Side-chain replacements in a nanobody modelled against RraB

The starting design was a 116-residue nanobody (VHH), modelled against strands, loops and helices of the ribonuclease E inhibitor RraB from Hyphomicrobiales. Nothing was tested at the bench; all structures and effects on binding were computed.

Target sequence (possibly a single domain): MSLLDENTAILMKFEAEGKDLSSMKLIDFSHLFADVASANRFAADAEAEGFKIAVDQSHSSEHTWDVTASKVLLPSADAITEAEAQLSTLAEFHQGYADGWGLFNSW

Starting nanobody: QVQLQESGGGLVQAGGSLRLSCVASGRTSSIYSMVWFRQAPGKERKFVAAIRNGRTDYAESVKGRFTISRDNAKNTVHLQMNSLKPEDTAVYYCHSETFRYGDEYWGKGTQVTVSS

Structure prediction before any mutation:
């Protein structure tokens, strides 16, 4: 199953649950790195691409860093997949990897 | 599956403090967010505070009095509640949402009662 197919299915599920996907939403893309220097290099590249960045040390290992790249997007499968793929490529270049995405839900 | 269990509720006088805990178990690596909600009798469930990968958000009514934090294991979140008011009386629920699929899980709640 492609990334696009998977994200399409996820968004269909969200619509079936009654989530509003017709307006811009904050979407968080999470990435893991083995050291802070690599995390910071990824963060700079992702910020240059228009993402807001939060860098945090993972609780499961003192040597693991979690970098969240966030952007306000209209939540379509194409837009989410494009951002996810772009960030995954940047993360891999800096010896990290993608760890998932979350749709910010208003409460 | 994710299971959530709250603790730390009780009876406290106005101006006092309580610390709530929510322990997550199961597939905890899938958790995107941990959120506290509260529900007073006969009222709608209302947002209190959230933590998502280190970012925190608070309802306006609790800013400066409540602090959400995650311990090093990231499987436990805490809600430090200071300067408590009778209006804070409610059942407090822990909630989580997963990455990608947004599956939601709720704890059973813990009662907080603030007497004047």
């Amino acid at each position: 199953m492609s990334l696009l197919d998977e994200n399409t299915a996820i968004l269909m599920k969200f619509e079936a649950e009654g989530k509003d996907l017709s307006s811009m939403k904050l979407i968080d893309f999470s990435h893991l790195f083995a050291d802070v220097a690599s995390a910071n290099r990824f963060a700079a590249d992702a910020e240059a691409e228009g993402f807001k960045i939060a860098v945090d040390q993972s609780h499961s290992s003192e040597h693991t860093w979690d970098v969240t790249a966030s952007k306000v997007l209209l939540p379509s499968a194409d837009a989410i997949t494009e951002a996810e793929a772009q960030l995954s490529t940047l993360a891999e270049f800096h010896q990290g990897y993608a760890d998932g995405w979350g749709l910010f839900n208003s409460w | 599956q994710v299971q959530l269990q709250e603790s730390g509720g009780g009876l406290v006088q106005a101006g006092g403090s309580l610390r709530l805990s929510c322990v997550a178990s199961g597939r905890t690596s899938s958790i995107y967010s941990m959120v506290w909600f509260r529900q007073a009798p006969g009222k709608e469930r209302k947002f209190v505070a959230a933590i998502r990968n280190g970012r925190t958000d608070y309802a306006e009514s609790v800013k400066g009095r409540f602090t959400i934090s995650r311990d090093n294991a990231k499987n436990t979140v805490h809600l430090q509640m200071n300067s408590l008011k009778p209006e804070d009386t409610a059942v407090y629920y822990c909630h989580s949402e997963t990455f990608r699929y947004g599956d939601e899980y709720w704890g059973k709640g813990t009662q907080v009662t603030v007497s004047s």

Numbering runs sequentially along each chain, not by an antibody scheme. In CDR3, binder Phe99 and Arg100 lay against the target's strands, while Arg100, Tyr101 and Asp103 reached its helices. Tyr32 of CDR1 hydrogen-bonded to target Asp28, and Asn53 and Arg55 of CDR2 to target Thr68 and Ser70. Binder Val35, Phe37, Phe47 and Ala50 gathered around target Trp107.

Each variant carried replacements in the current lead, initially the starting design, and was carried forward only if predicted to bind better.

Variant 1. Y32R/Y101W was predicted to destabilize the complex greatly. Binder Tyr32 had hydrogen-bonded to target Asp28 and rested against Gly102, while binder Tyr101 had hydrogen-bonded to Glu6 and covered Ile10 on a target helix. The variant could not be placed reliably, so its contacts were unknown. Losing both hydroxyl groups may have mattered.

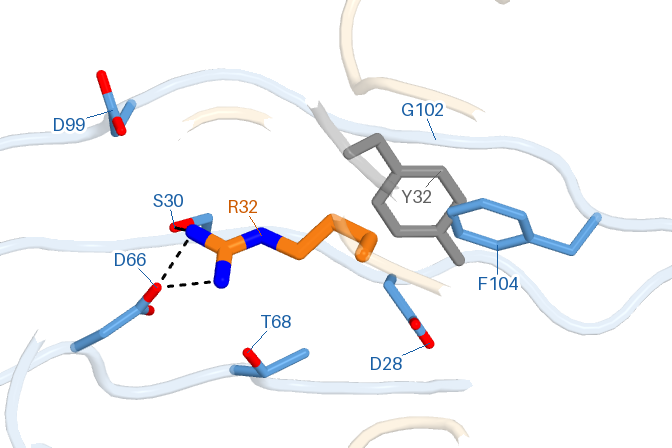
Y32R near target Asp28, Gly102 and Phe104, with the old side chain gray, the new one orange and target residues blue. Dashes in these pictures mark polar contacts in a single prediction; a bond that most other predictions lack is treated as absent in the text.

Variant 2. Y32R/G54R was a far poorer predicted binder, with no dependable binding position. Gly54 of CDR2 had only grazed target Asp56. Arginines near target Asp28 and Asp56 might seem complementary, but charge perhaps could not compensate for losing the Tyr32 ring or crowding a glycine site.

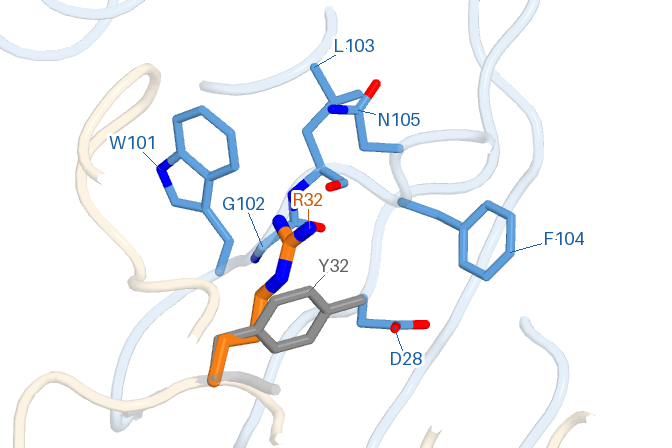
Y32R, superposed on the earlier pose, with target Asp28, Gly102 and Phe104.

Variant 3. Y32N/R52K was predicted to bind much worse, and its placement was uncertain. Arg52 of CDR2 had lain against target Phe104. Lysine kept the charge but lacked the flat guanidinium group, and asparagine may have been too short to reach target Asp28 as Tyr32 had.

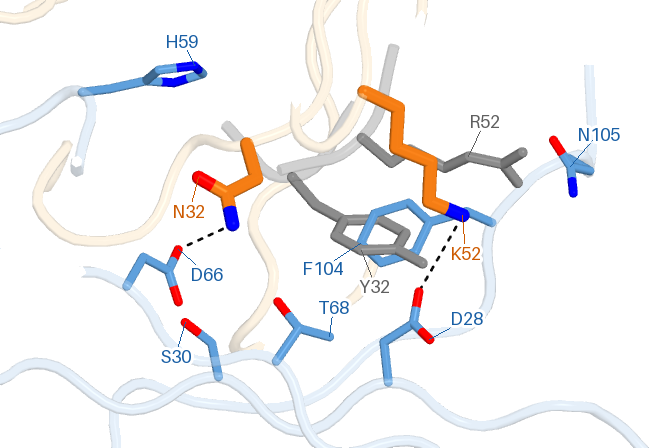
Y32N/R52K near target Asp28, Thr68 and Phe104.

Variant 4. With Y32W/E97L, the nanobody was predicted to bind far worse and had no trustworthy pose. Glu97 of CDR3 had made only marginal contact with target Lys19 and Asn105. Tryptophan may have been too bulky beside target Asp28, although removing the acid could also have contributed.

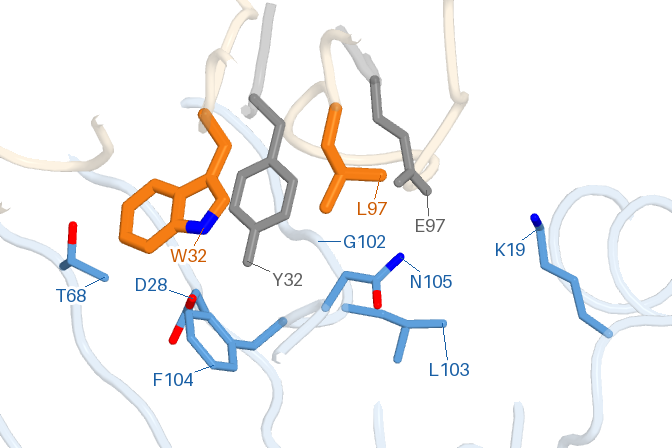
Y32W/E97L near target Lys19, Asp28 and Asn105.

Variant 5. R52V/R55M was predicted to destabilize the complex. Binder Val52 still met target Phe104, and Met55 traded the hydrogen bond to target Ser70 for nonpolar contact with Leu26. Binder Tyr32 and Asn75 gained hydrogen bonds, but Asn53 lost its bond to target Thr68, Arg100 its packing against Trp101, and Asp103 its salt bridge to Lys13. These losses apparently outweighed the gains.

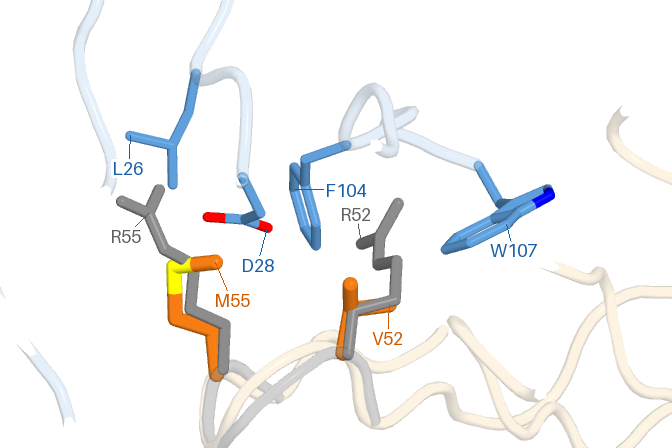
R52V/R55M near target Leu26 and Phe104, with the old binder superposed on the new pose.

Variant 6. R100F/G102Q was a much poorer predicted binder. Binder Arg100 had formed salt bridges with target Glu6 and Glu84, contacted Ile10 and Trp101, and paired backbones with Trp101. Binder Gly102 had skimmed target Lys13 and Phe14. With no reliable pose, the lost charge could not be distinguished from possible crowding by glutamine.

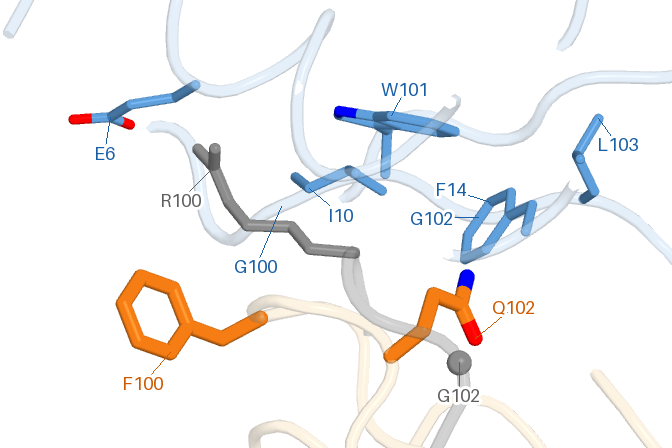
R100F/G102Q near target Glu6, Ile10, Phe14 and Trp101.

Variant 7. F99S/R100V was predicted to destabilize the complex severely, and no convincing arrangement emerged. Binder Phe99 had covered target Ser30, Gly100 and Trp101. Shrinking it together with Arg100 probably removed much of the surface that CDR3 buried against the target.

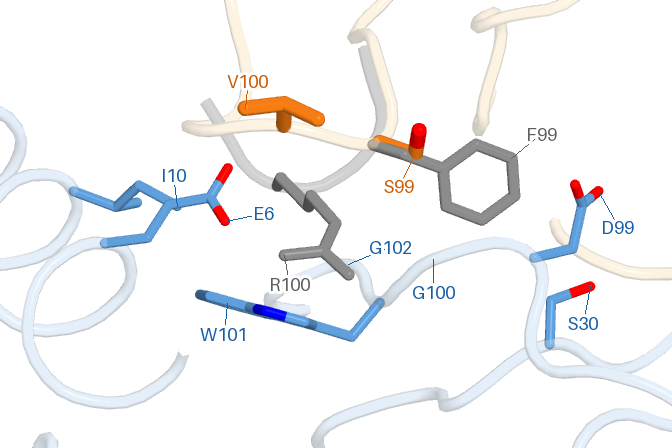
F99S/R100V, superposed on the earlier pose, with target Ile10, Ser30, Gly100 and Trp101.

Variant 8. For Y101E/D103K, the prediction was much worse binding, without a reliable orientation. Binder Asp103 had formed a salt bridge with target Lys13, which a lysine would be expected to repel. Glutamate also replaced the ring that had covered target Ile10, so responsibility remained unresolved.

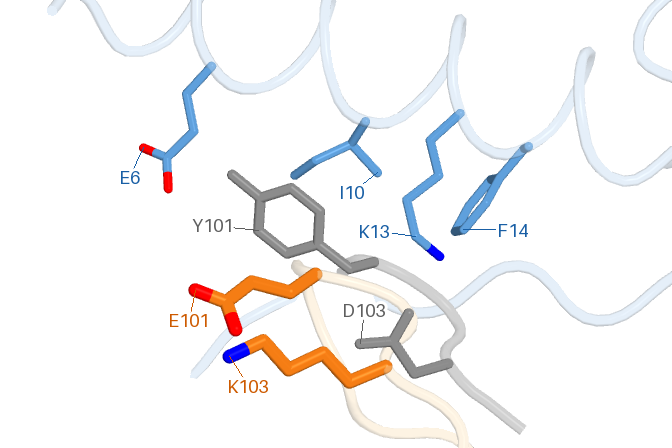
Y101E/D103K near target Glu6, Ile10 and Lys13.

Variant 9. N53R/E104W was a poorer predicted binder. Binder Arg53 kept a hydrogen bond to target Thr68 and added a salt bridge to Asp66. Binder Trp104 engaged target Glu17 and Lys19, where glutamate had scarcely reached Lys19. However, binder Arg55 lost its bond to target Ser70, and Arg100 lost its Glu84 salt bridge and Trp101 packing. The new contacts seemingly came at the expense of established ones.

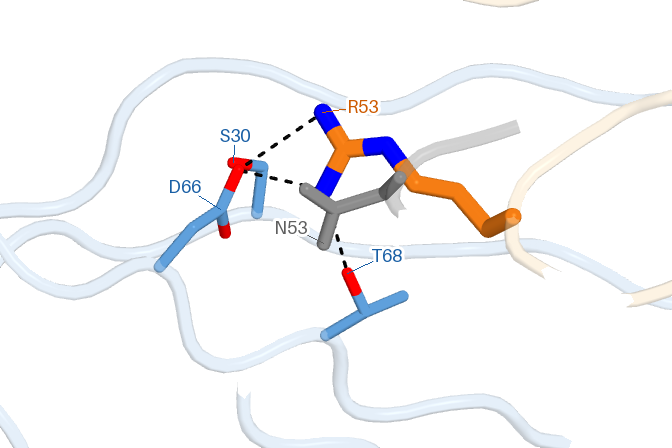
N53R near target Ser30, Asp66 and Thr68.

Variant 10. Y32F/F99H was predicted to bind far worse, and the nanobody shifted. Lacking the hydroxyl, binder Phe32 lost target Asp28 and only brushed Phe104. Binder His99 kept target Trp101 and met Gly102, but left Ser30 and Gly100. Hydrogen bonds from binder Asn53 and Arg55 disappeared, as did the Arg100 backbone pairing, suggesting that one or both original rings had held the nanobody in register.

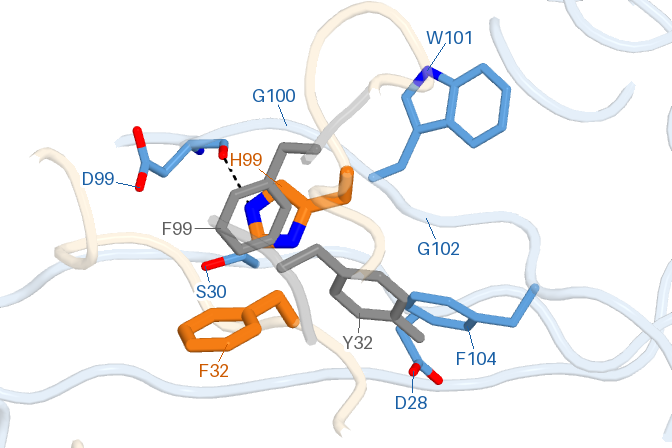
Y32F/F99H near target Asp28, Ser30, Trp101 and Phe104.

Variant 11. Y32D/R100W was predicted to destabilize the complex greatly and could not be positioned with confidence. Aspartate would put a negative charge beside target Asp28, a plausible source of repulsion. Whether tryptophan could substitute for binder Arg100 near target Ile10 and Trp101 was therefore unclear.

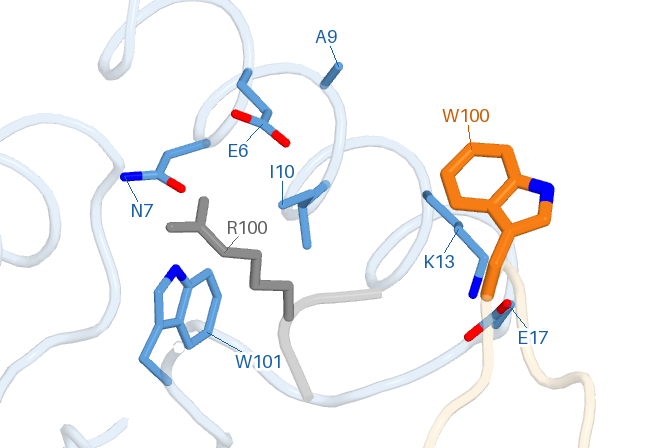
R100W, superposed on the earlier pose, with target Glu6, Ile10 and Trp101.

Variant 12. R100Y/Y101E was predicted to stabilize the complex and became the current lead. Binder Tyr100 gave up the salt bridges but lay against target Ile10, Gly100 and Trp101, preserving the backbone pairing. Binder Glu101 kept only the backbone hydrogen bond to target Lys13, while binder Arg52 gained a salt bridge to Asp28. An aromatic ring plausibly suited this largely nonpolar patch, though neither replacement was tested alone. The result also pointed toward D103K as the likelier liability in variant 8.

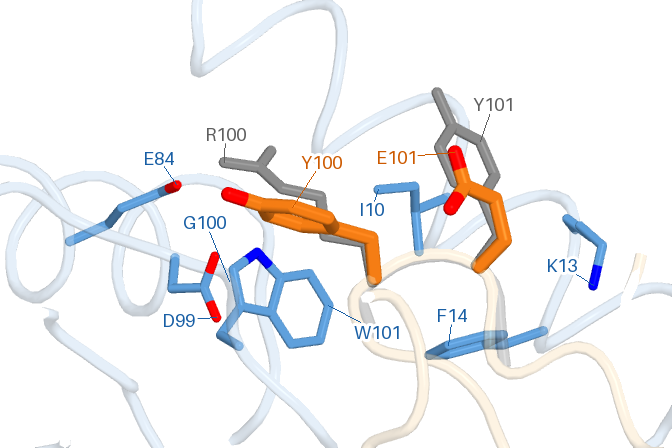
R100Y/Y101E near target Ile10, Lys13, Gly100 and Trp101.

Variant 13. A50S/H95I was a far poorer predicted binder than the new lead and lacked a dependable pose. Binder Ala50 in CDR2 and His95 at the base of CDR3 had made only slight contact with target Trp107. The contacts did not explain so large an effect.

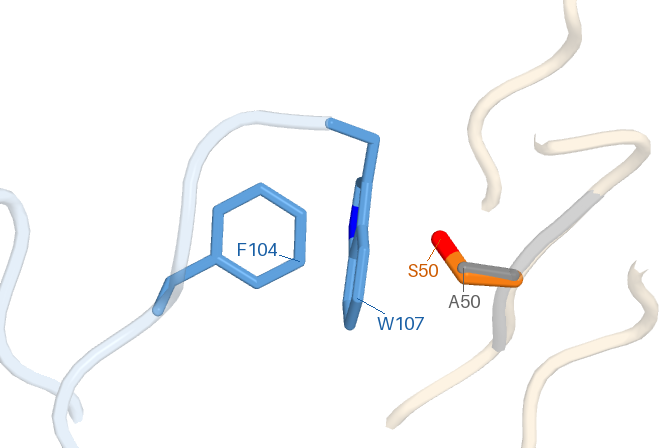
A50S, superposed on the earlier pose, with target Phe104 and Trp107.

Variant 14. Y32H/N53A left predicted binding essentially unchanged and was not retained. Binder His32 kept the hydrogen bond to target Asp28 and contact with Gly102, but lost Leu103 and Phe104, which Tyr32 reached in this lead. Binder Ala53 touched target Thr68 without hydrogen bonding. A compact polar ring thus appeared adequate at position 32, and the Asn53 bond dispensable in this combination.

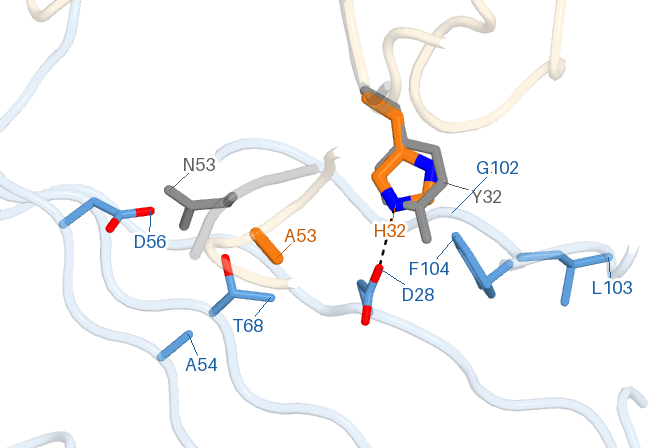
Y32H/N53A near target Asp28, Thr68, Gly102 and Phe104.

Variant 15. Y32V/D103N was predicted to bind much worse, with no well-defined placement. Valine could not hydrogen-bond to target Asp28 as Tyr32 had, and neutral asparagine could not form a salt bridge with target Lys13. Either loss might have been responsible.

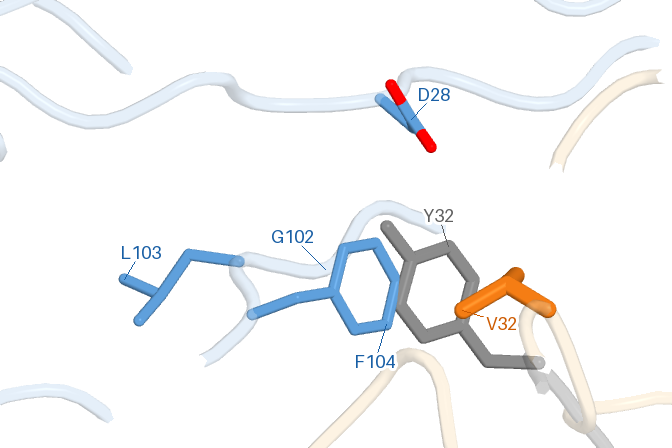
Y32V near target Asp28, Gly102, Leu103 and Phe104.

Variant 16. S29T/R52G was predicted to destabilize the complex severely, leaving the pose uncertain. Ser29 of CDR1 had lightly touched target His59 and Asp99, whereas binder Arg52 had paired with Asp28 and rested against Phe104. Removing the arginine side chain seemed the likelier cause.

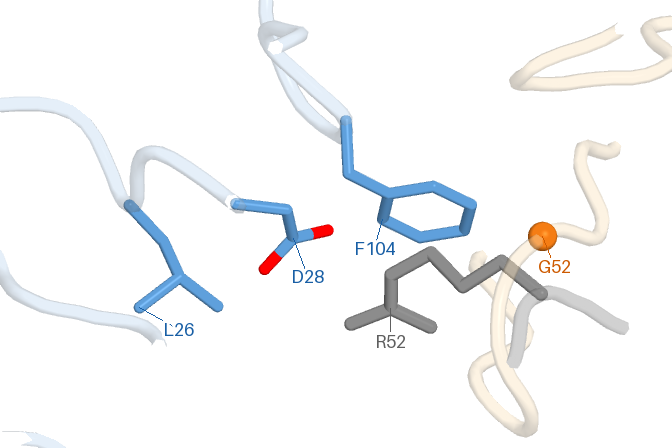
R52G near target Leu26, Asp28 and Phe104.

Variant 17. F99G/G102N was a much poorer predicted binder and yielded no reliable arrangement. Glycine removed the ring covering target Ser30, Gly100 and Trp101. Asparagine added bulk where binder Gly102 had just reached target Phe14, and both replacements could have altered the shape of CDR3.

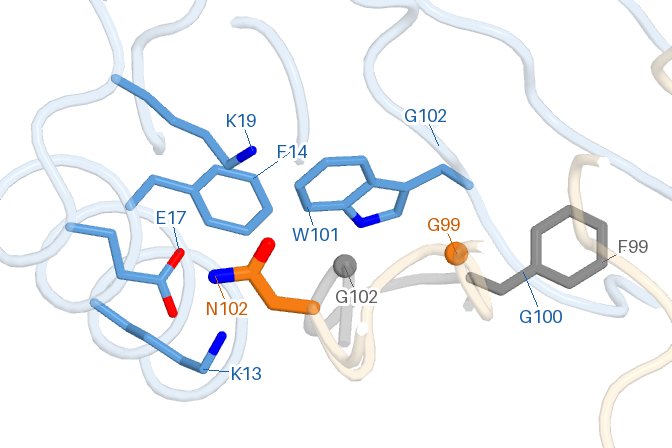
F99G/G102N, superposed on the earlier pose, with target Phe14, Gly100 and Trp101.

Variant 18. R55Q/E101Y was predicted to bind better and became the current lead. Restored binder Tyr101 lay against target Ile10 and Lys13 and kept the backbone hydrogen bond to Lys13. Binder Gln55 only grazed the target, giving up the Asp28 salt bridge and Ser70 hydrogen bond that arginine had made in the previous lead. Renewed aromatic contact with the helix was a plausible source of the gain, but was not isolated.

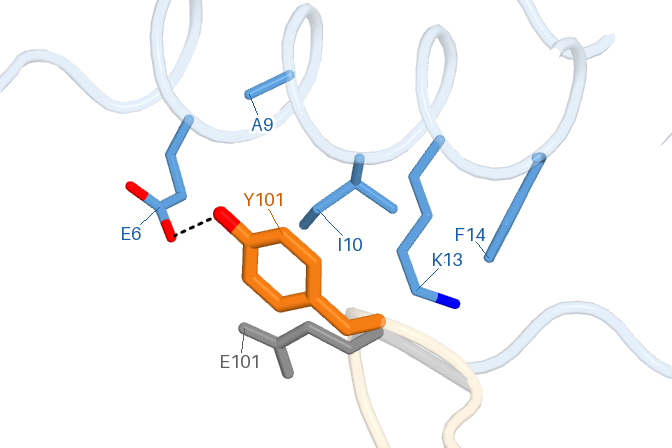
E101Y near target Glu6, Ile10, Lys13 and Phe14.

Variant 19. Y32V/F99W was predicted to bind far worse and could not be placed reliably. Valine again removed the binder's Tyr32 hydrogen bond to target Asp28. Tryptophan may also have been too large for the site over target Ser30, Gly100 and Trp101.

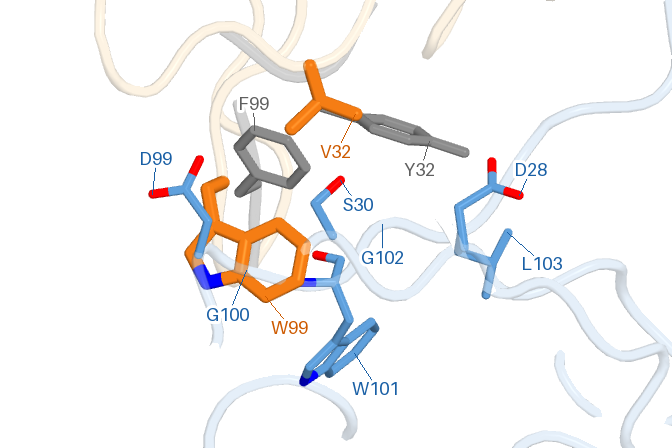
Y32V/F99W, superposed on the earlier pose, with target Asp28, Ser30, Gly100 and Trp101.

Variant 18 was the best overall. It differed from the start by R55Q/R100Y and was a better predicted binder, although its modelled interface was only moderately certain.

Final nanobody: QVQLQESGGGLVQAGGSLRLSCVASGRTSSIYSMVWFRQAPGKERKFVAAIRNGQTDYAESVKGRFTISRDNAKNTVHLQMNSLKPEDTAVYYCHSETFYYGDEYWGKGTQVTVSS

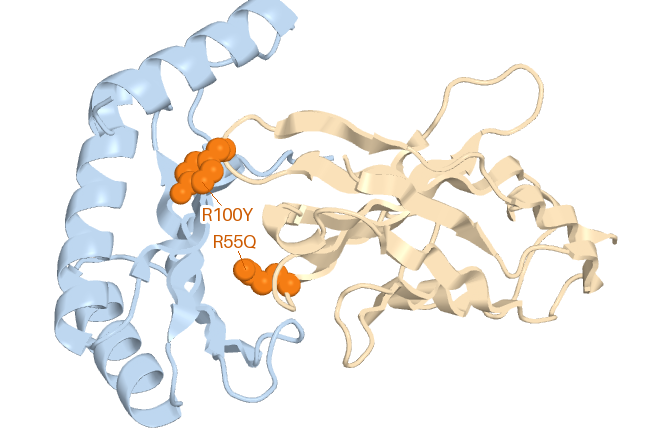
The final complex, with the target pale blue, the binder pale orange and side chains differing from the start as orange spheres.

The predictions favored an aromatic CDR3, with binder Phe99 over target Ser30, Gly100 and Trp101, Tyr100 against Ile10 and paired with the Trp101 backbone, and Tyr101 against Ile10 and Lys13. Tyrosine was the only replacement at position 100 found in an improved variant. Target Asp28 appeared to want a hydrogen-bonding ring at binder position 32, tyrosine or histidine, with binder Arg52 alongside, also covering target Phe104. The favored designs kept binder Asp103 opposite target Lys13 and framework Phe37 and Phe47 around target Trp107, although those two rings were never varied.

The original polar bonds of binder Asn53, Arg55 and Arg100 appeared negotiable. Because replacements always came in pairs, individual effects remained inferences, but the predictions argued against replacing binder Phe99 or Arg52, enlarging Gly102, removing the charge at 103, or using anything tested other than tyrosine or histidine at 32.